Designing a nanobody against a Bacillaceae recombinase family protein

The target was a recombinase family protein from Bacillaceae, possibly just one domain of it: MIGIYVRSANKDDGQMKKQLNECYKLIKNEPVKEYVDIGEKGFQNNFPVAFQELNVDIGKGLIKKVICHSPDRISRNKTDIQMFVLHCQRNGVDLQFVDGTNVMMLL

The starting binder was a 120-residue nanobody: QVQLVETGGGLVQAGGSLRLSCAASGNNIDDYIMGWFRQAPGKQRELVAAIVDGDQILYADSVKGRFTISRDNTKGSVYLQMNSLKPEDTAVYYCAAVEDLFRGFNWDYWGRGTQVTVSS

Folding the sequences together gives this model.
Amino acid sequence: MIGIYVRSANKDDGQMKKQLNECYKLIKNEPVKEYVDIGEKGFQNNFPVAFQELNVDIGKGLIKKVICHSPDRISRNKTDIQMFVLHCQRNGVDLQFVDGTNVMMLL
Amino acid sequence: QVQLVETGGGLVQAGGSLRLSCAASGNNIDDYIMGWFRQAPGKQRELVAAIVDGDQILYADSVKGRFTISRDNTKGSVYLQMNSLKPEDTAVYYCAAVEDLFRGFNWDYWGRGTQVTVSS
Repeated sequence: MIGIYVRSANKDDGQMKKQLNECYKLIKNEPVKEYVDIGEKGFQNNFPVAFQELNVDIGKGLIKKVICHSPDRISRNKTDIQMFVLHCQRNGVDLQFVDGTNVMMLL
Repeated sequence: QVQLVETGGGLVQAGGSLRLSCAASGNNIDDYIMGWFRQAPGKQRELVAAIVDGDQILYADSVKGRFTISRDNTKGSVYLQMNSLKPEDTAVYYCAAVEDLFRGFNWDYWGRGTQVTVSS
């Protein structure tokens, strides 16, 4: 199953739908699960809900590929992005960015 | 289940070195990701260094080239060698472990932290 991850700071259906549509262009006839985070909150819950679900599903072997628009949709923090890349690699999950970022260059 | 205990913190002059140690006891965590976080006053906790899959190591850009993380599975210990310390490195340093989560405060196990203070 392919996971699409989308994150937006504001509830903006136009931008969220645009990111989803761009991610879907990279997918041919495969089952998809959408993981969407909007307006995540502060320090006590510093982990977005859908991102948590995505990471759990990766660890269970349910996801074989993740598509995300760009690395900054995962986090502003470079080490958070790197940890996610390694989490995918550790679980045999292909990670691809719509913006063309080379995943290996993030490590 | 698992207890993590940090040691080796303290006061050091800028340019100095410290070695932090983290002892794990309880359940086996040999296949866990082990890492060091730090939190300075008024700032969010940040990852400093992590060991993933044995030899795969991450460092925050701010410490790369100065800090070295290492792990001794026979002792259940993780270390952080901190060289060329700067006042900006002043923080509480936490040892942490996670199986499948890697972000922020959501790691599975945390130590109590050890204070590192770097004077100018």

The site centered on the target helix running from Lys78 to Arg90, near a second helix and some loops. The binder's Leu47, Val52 and Leu58 covered the target's Thr79, Gln82, Met83 and Leu86. Binder Asp53 and Asp61 formed salt bridges with target Arg90 and Lys78, while binder Phe102 rested on target His87. Numbering is sequential along each chain and follows no antibody scheme.

All structures and effects on binding here were computed, not measured. Each candidate was made from the best design so far, called the parent, and compared with it.

The first candidate had arginine in place of Val52, alanine in place of Leu58 and aspartate in place of Glu99. Computed binding went down, and no reliable pose emerged. Val52 and Leu58, both in the binder's CDR2 loop, had shared the target's Leu86. Losing that nonpolar cover may have hurt, though the three edits could not be separated.

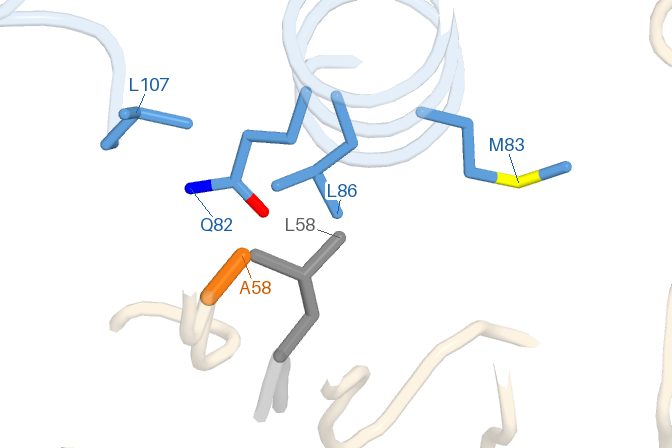
Alanine in place of Leu58 near target Gln82, Met83 and Leu86, with the old side chain gray, the new one orange and target residues blue. Only one of the repeated predictions is pictured each time, with dashes for its possible hydrogen bonds; only those that persist from model to model count as bonds in the text.

Leucine in place of Tyr32, glutamine in place of Ile33 and phenylalanine in place of Leu101 left computed binding about level. The pose shifted, the new ring met the target's Met83, and binder Asp100 paired with target Arg90, but binder Val52 left target Leu86. Gains and losses may have canceled, and the parent stayed.

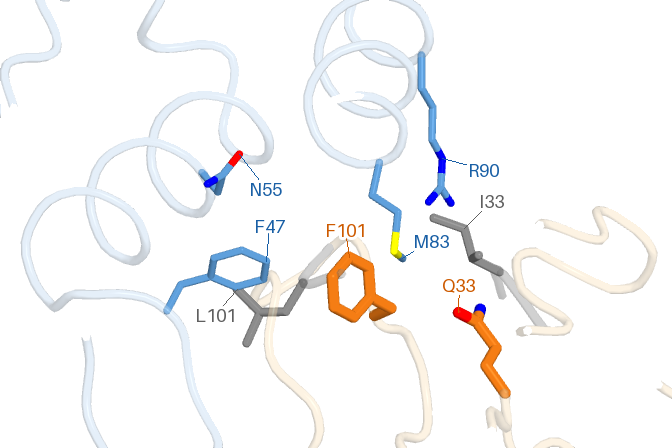
Phenylalanine in place of Leu101 and glutamine in place of Ile33, with target Phe47, Asn55, Met83 and Arg90.

Glutamate in place of Asp100 also made little predicted difference and was not kept. This CDR3 aspartate had only grazed the target's His87, and the longer acid found no lasting partner.

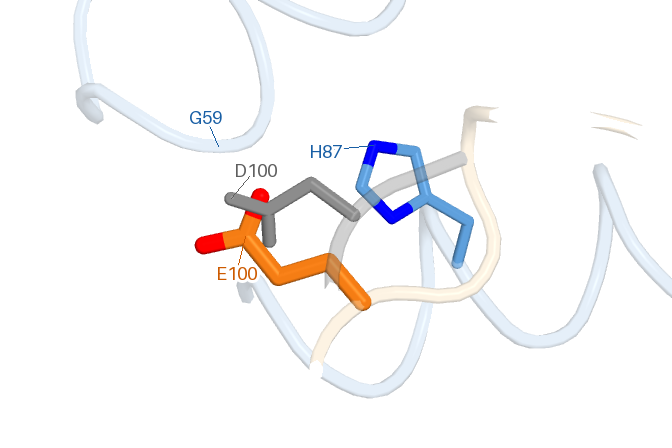
Glutamate in place of Asp100, with target Gly59 and His87.

Next came asparagine in place of Phe102 and glycine in place of Phe105, both in CDR3. Computed binding went up sharply, and this candidate became the parent. In a shifted pose, Asn102 lay against the target's Gly59, where the old ring had been on His87. Three hydrogen bonds appeared, from binder Arg45 to target Asn45, binder Leu47 to target Thr79, and binder Asn106 to the backbone of target Phe47. Shedding two bulky rings plausibly let the nanobody settle differently.

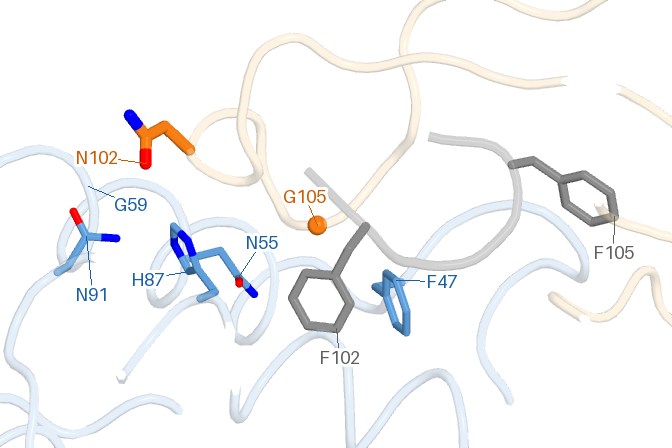
Asparagine in place of Phe102 and glycine in place of Phe105, with the old binder laid onto the new pose beside target Phe47, Asn55, Gly59 and His87.

Lysine in place of Val52 was predicted to destabilize the complex severely. The valine had sat on the target's Met83 and Leu86, whereas the lysine gave no dependable pose. A long, charged side chain probably suited that greasy patch poorly, especially with the target's positive Arg90 nearby.

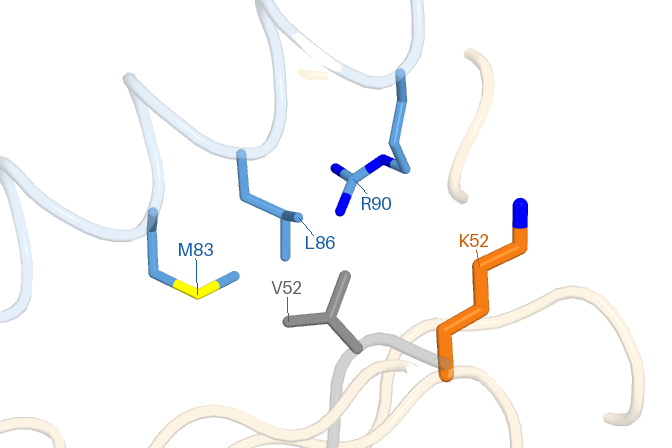
Lysine in place of Val52, with target Met83, Leu86 and Arg90.

With glycine in place of Asp55 and phenylalanine in place of Asn102, computed binding fell. Binder position 55 had no stable contact either way. The restored ring reached the target's Phe47, Asn55, Met83 and His87, but the pose moved and the hydrogen bonds to target Asn45 and Thr79 disappeared. The ring's contacts may have come at the expense of the wider fit, and the parent stayed.

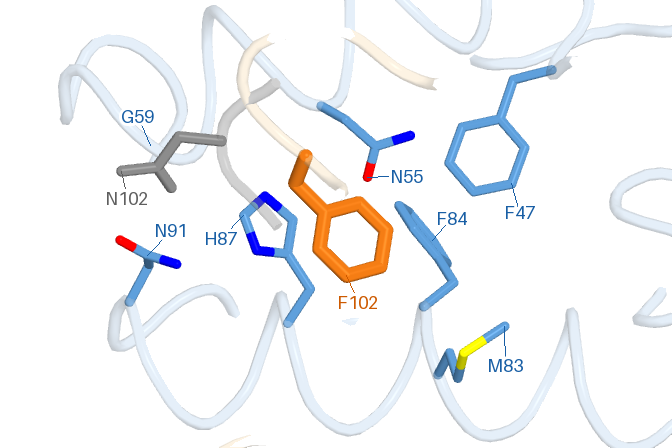
Phenylalanine in place of Asn102, with target Phe47, Asn55, Gly59, Met83 and His87.

Asparagine in place of Tyr59, in CDR2, lowered computed binding too. Both side chains only brushed the target's Thr79 and Gln82, and binder Ile33 took over from Val52 on target Met83. These small changes did not clearly explain the drop.

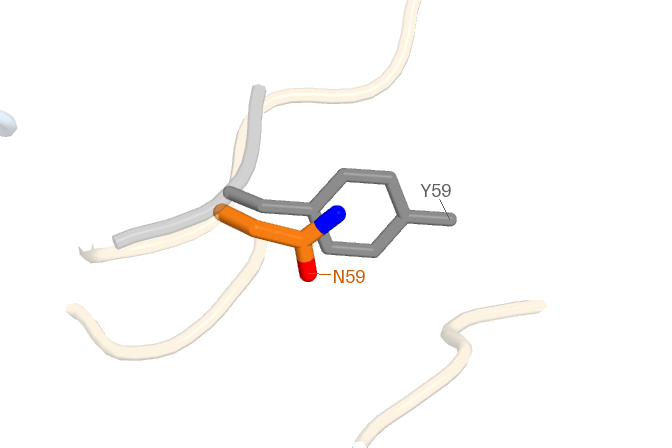
Asparagine in place of Tyr59, with no target residue close enough to be drawn.

Phenylalanine in place of Gly105 was predicted to destabilize the complex. The glycine had hardly touched the target, while the ring nestled among its Phe47, Phe51, Asn55, Met83 and Phe84. However, binder Leu101 came off target Met83 and His87, and binder Asn106 lost its hydrogen bond. Bulk here apparently disturbed the rest of CDR3, so glycine remained.

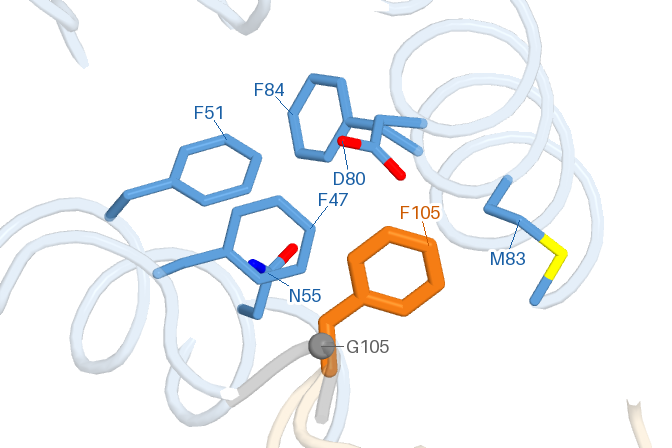
Phenylalanine in place of Gly105, with target Phe47, Phe51, Asn55, Met83 and Phe84.

A candidate with valine in place of Leu58 and glutamate in place of Tyr59 showed no real change in computed binding and was set aside. Valine held the target's Gln82 and Met83 and traded Leu86 for Thr79. Glutamate stayed at the fringe, as the tyrosine had.

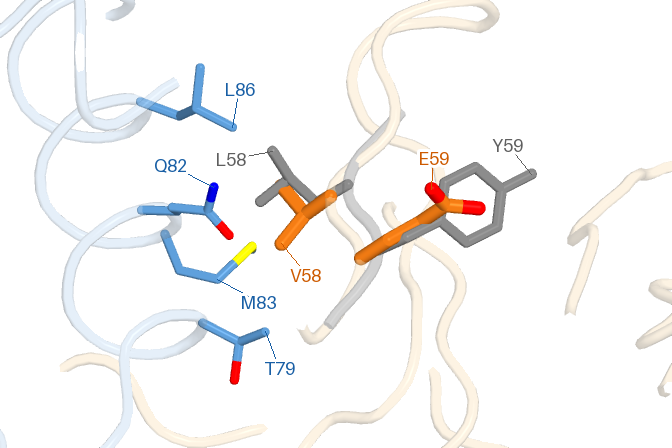
Valine in place of Leu58 and glutamate in place of Tyr59, with target Thr79, Gln82, Met83 and Leu86.

Alanine in place of Gly54, lysine in place of Gln56 and leucine in place of Gly104 together raised computed binding, making a new parent. Ala54 made no steady contact, and Lys56 only skimmed the target's Leu86, which the glutamine had leaned on. Where Gly104 had made glancing contacts, leucine fitted against the target's Asn55, Met83 and Phe84, and its backbone hydrogen-bonded to Asn55. Filling this largely nonpolar space between the helices was a plausible benefit, but no candidate isolated it.

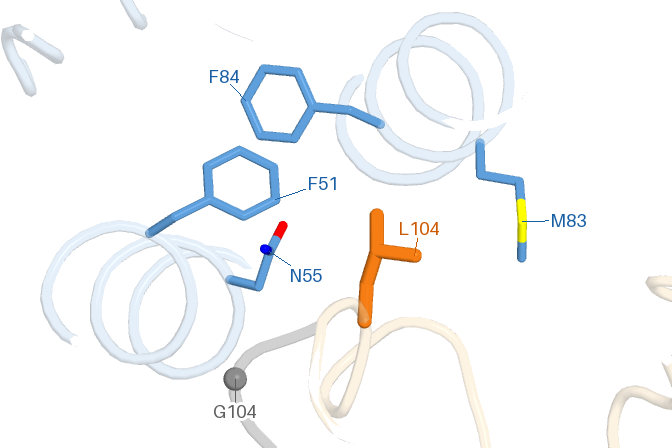
Leucine in place of Gly104, with the old binder laid onto the new pose beside target Phe51, Asn55, Met83 and Phe84.

Computed binding dropped steeply with tryptophan in place of Val52 and asparagine in place of Tyr59. No trustworthy pose was found. Tryptophan may have been too large for the valine's spot on the target's Leu86, although the asparagine had already been unfavorable on its own.

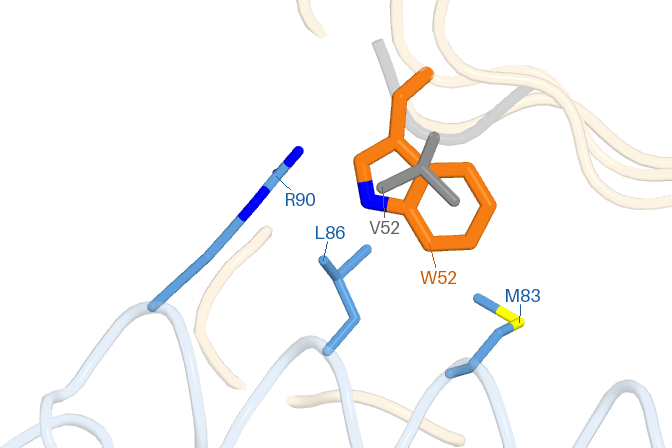
Tryptophan in place of Val52, with the variant laid onto the earlier design's pose beside target Met83, Leu86 and Arg90.

Isoleucine in place of Leu58 was predicted to stabilize the complex and was carried forward. It kept the leucine's contacts with the target's Gln82 and Met83 and added Thr79. The two side chains are the same size, so branching nearer the backbone probably matched this part of the helix better.

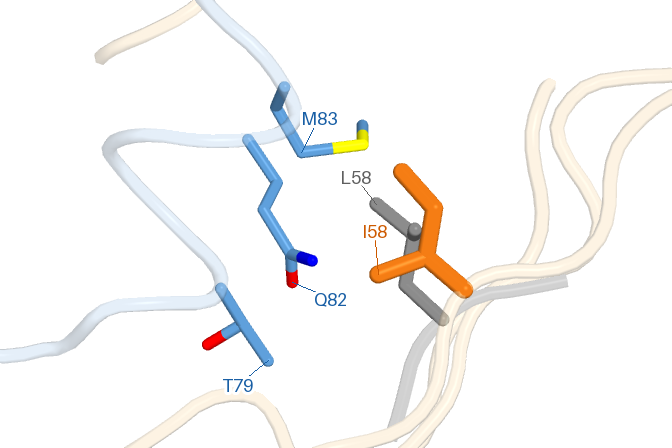
Isoleucine in place of Leu58, with target Thr79, Gln82 and Met83.

Another candidate combined leucine in place of Ile58, glutamate in place of Asn102 and phenylalanine in place of Leu104. Computed binding went down. Position 58 lost the target's Thr79, and position 102 moved from the target's His87 to Val56. Phe104 reached more of the target's aromatic residues but lacked the backbone hydrogen bond to Asn55. Any of these could have contributed, and none of the edits was kept.

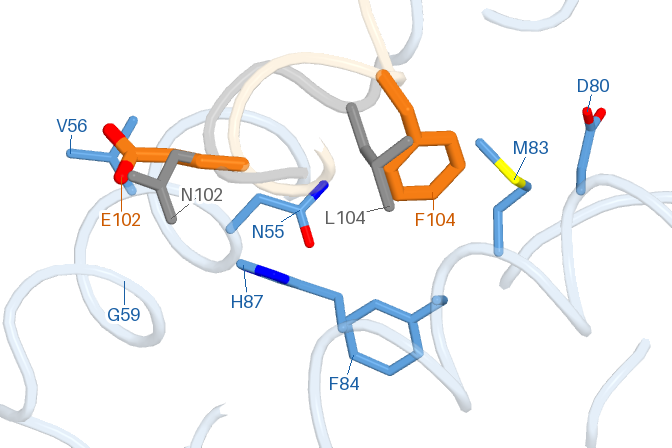
Phenylalanine in place of Leu104 and glutamate in place of Asn102, with target Asn55, Val56, Met83, Phe84 and His87.

Glutamine in place of Lys56 with tyrosine in place of Gly105 was predicted to destabilize the complex greatly. The glutamine returned to the target's Leu86. In this parent, Gly105 had formed a backbone-to-backbone hydrogen bond with target Phe47. Tyrosine lost it while lying against Phe47, Pro48 and Phe51, and binder Leu47 lost its bond to target Thr79. This echoed the earlier ring at 105, though the glutamine's share was unknown.

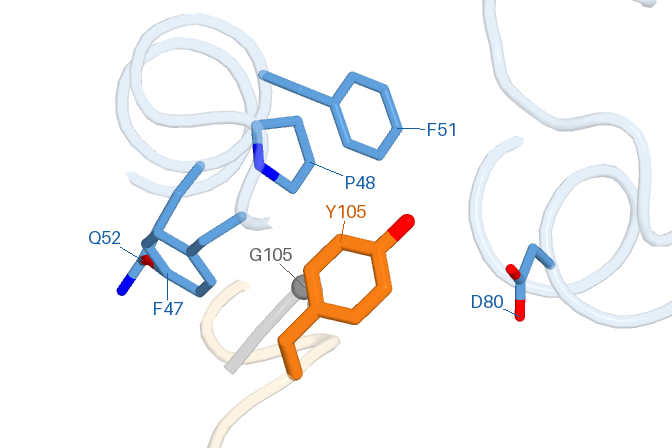
Tyrosine in place of Gly105, with target Phe47, Pro48, Phe51 and Gln52.

Valine in place of Ile58 reduced computed binding, so isoleucine stayed. Both touched the target's Thr79, Gln82 and Met83. Being one carbon smaller, valine may simply have filled the same space less snugly.

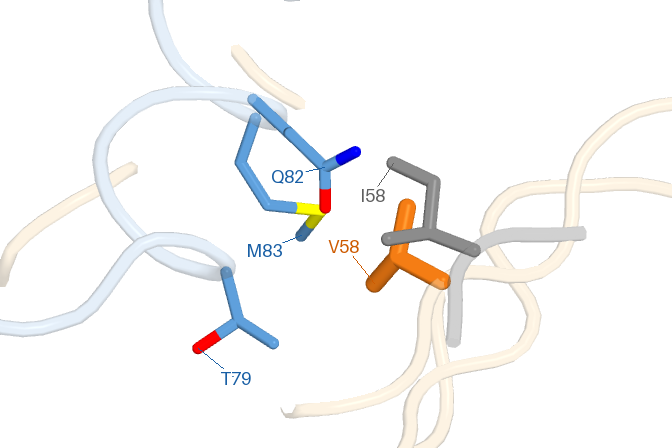
Valine in place of Ile58, with target Thr79, Gln82 and Met83.

Computed binding went up with leucine in place of Val98, and this candidate became the parent. The valine, early in CDR3, had made no steady target contact, while the longer leucine just reached the target's Met83. Binder Gln44 also gained a contact with target Arg76. A subtle improvement in seating was possible, but the contacts offered only a partial explanation.

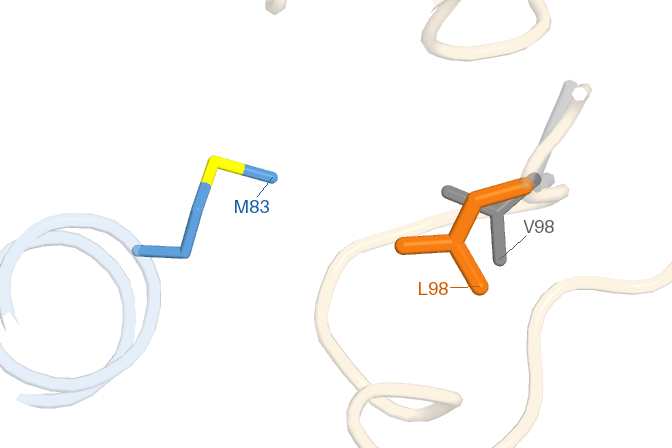
Leucine in place of Val98, with target Met83.

Phenylalanine in place of Asn102, this time alone, was predicted to destabilize the complex. Both residues lightly touched the target's Asn55, Val56, Gly59 and His87, and only asparagine reached Gln52. The ring may have paid for its bulk without gaining any close packing, and the parent stayed.

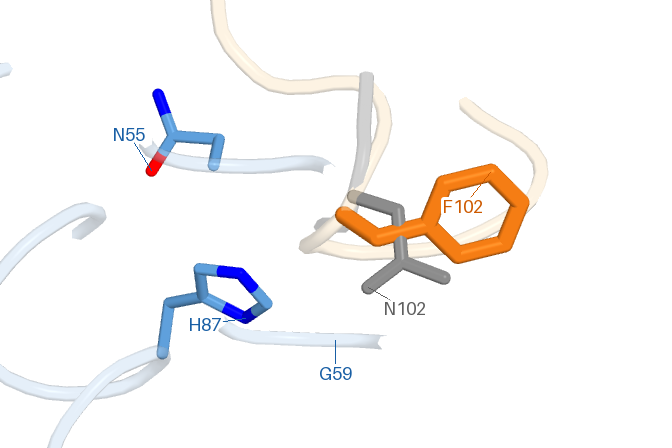
Phenylalanine in place of Asn102, with target Asn55, Gly59 and His87.

With glutamine in place of Asn102 and methionine in place of Leu104, computed binding again declined. The glutamine remained peripheral. Methionine kept the target's Met83, Phe84 and His87 and added Phe47, but lost both the packing and the backbone hydrogen bond at Asn55. That loss may have mattered, though the two edits were not tested apart.

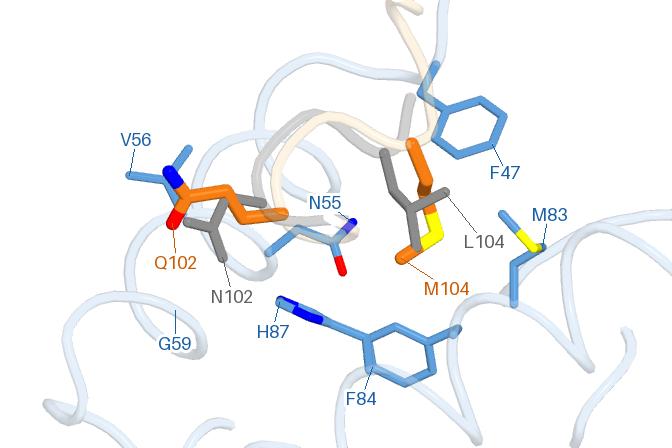
Methionine in place of Leu104 and glutamine in place of Asn102, with target Phe47, Asn55, Met83, Phe84 and His87.

The best design overall was the candidate that introduced Leu98. It also carried Ala54, Lys56, Ile58, Asn102, Leu104 and Gly105, with a confidently modelled interface and computed binding far above that of the start.

Its sequence was: QVQLVETGGGLVQAGGSLRLSCAASGNNIDDYIMGWFRQAPGKQRELVAAIVDADKIIYADSVKGRFTISRDNTKGSVYLQMNSLKPEDTAVYYCAALEDLNRLGNWDYWGRGTQVTVSS

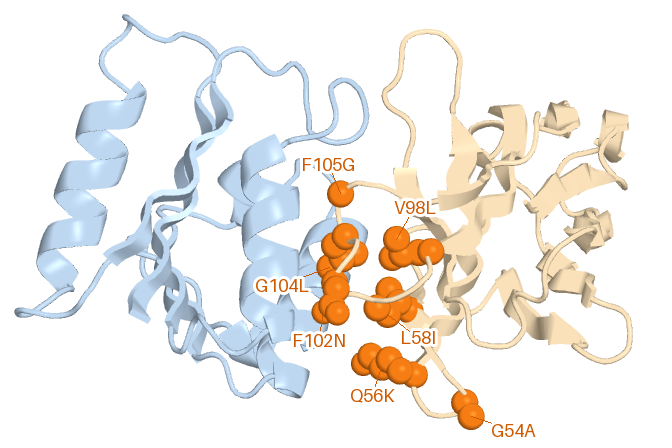
The whole final complex, with the target pale blue, the binder pale orange and side chains that differ from the start as orange spheres.

Against this target, the predictions favored moderately sized nonpolar side chains around its Met83 and Leu86. On the binder, that meant valine at 52, isoleucine at 58 and leucine at 47, 98, 101 and 104, with Trp107 also on target Met83. Polar contacts framed this core: binder Asp53 and Asp61 paired with target Arg90 and Lys78, and the backbones of binder Leu47 and Leu104 hydrogen-bonded to target Thr79 and Asn55. Elsewhere in CDR3, the predictions favored a small polar asparagine at 102 and glycine at 105. They argued against long charged or very bulky residues at 52, asparagine at 59, and rings at 102 or 105, where added contacts often came with hydrogen bonds lost elsewhere.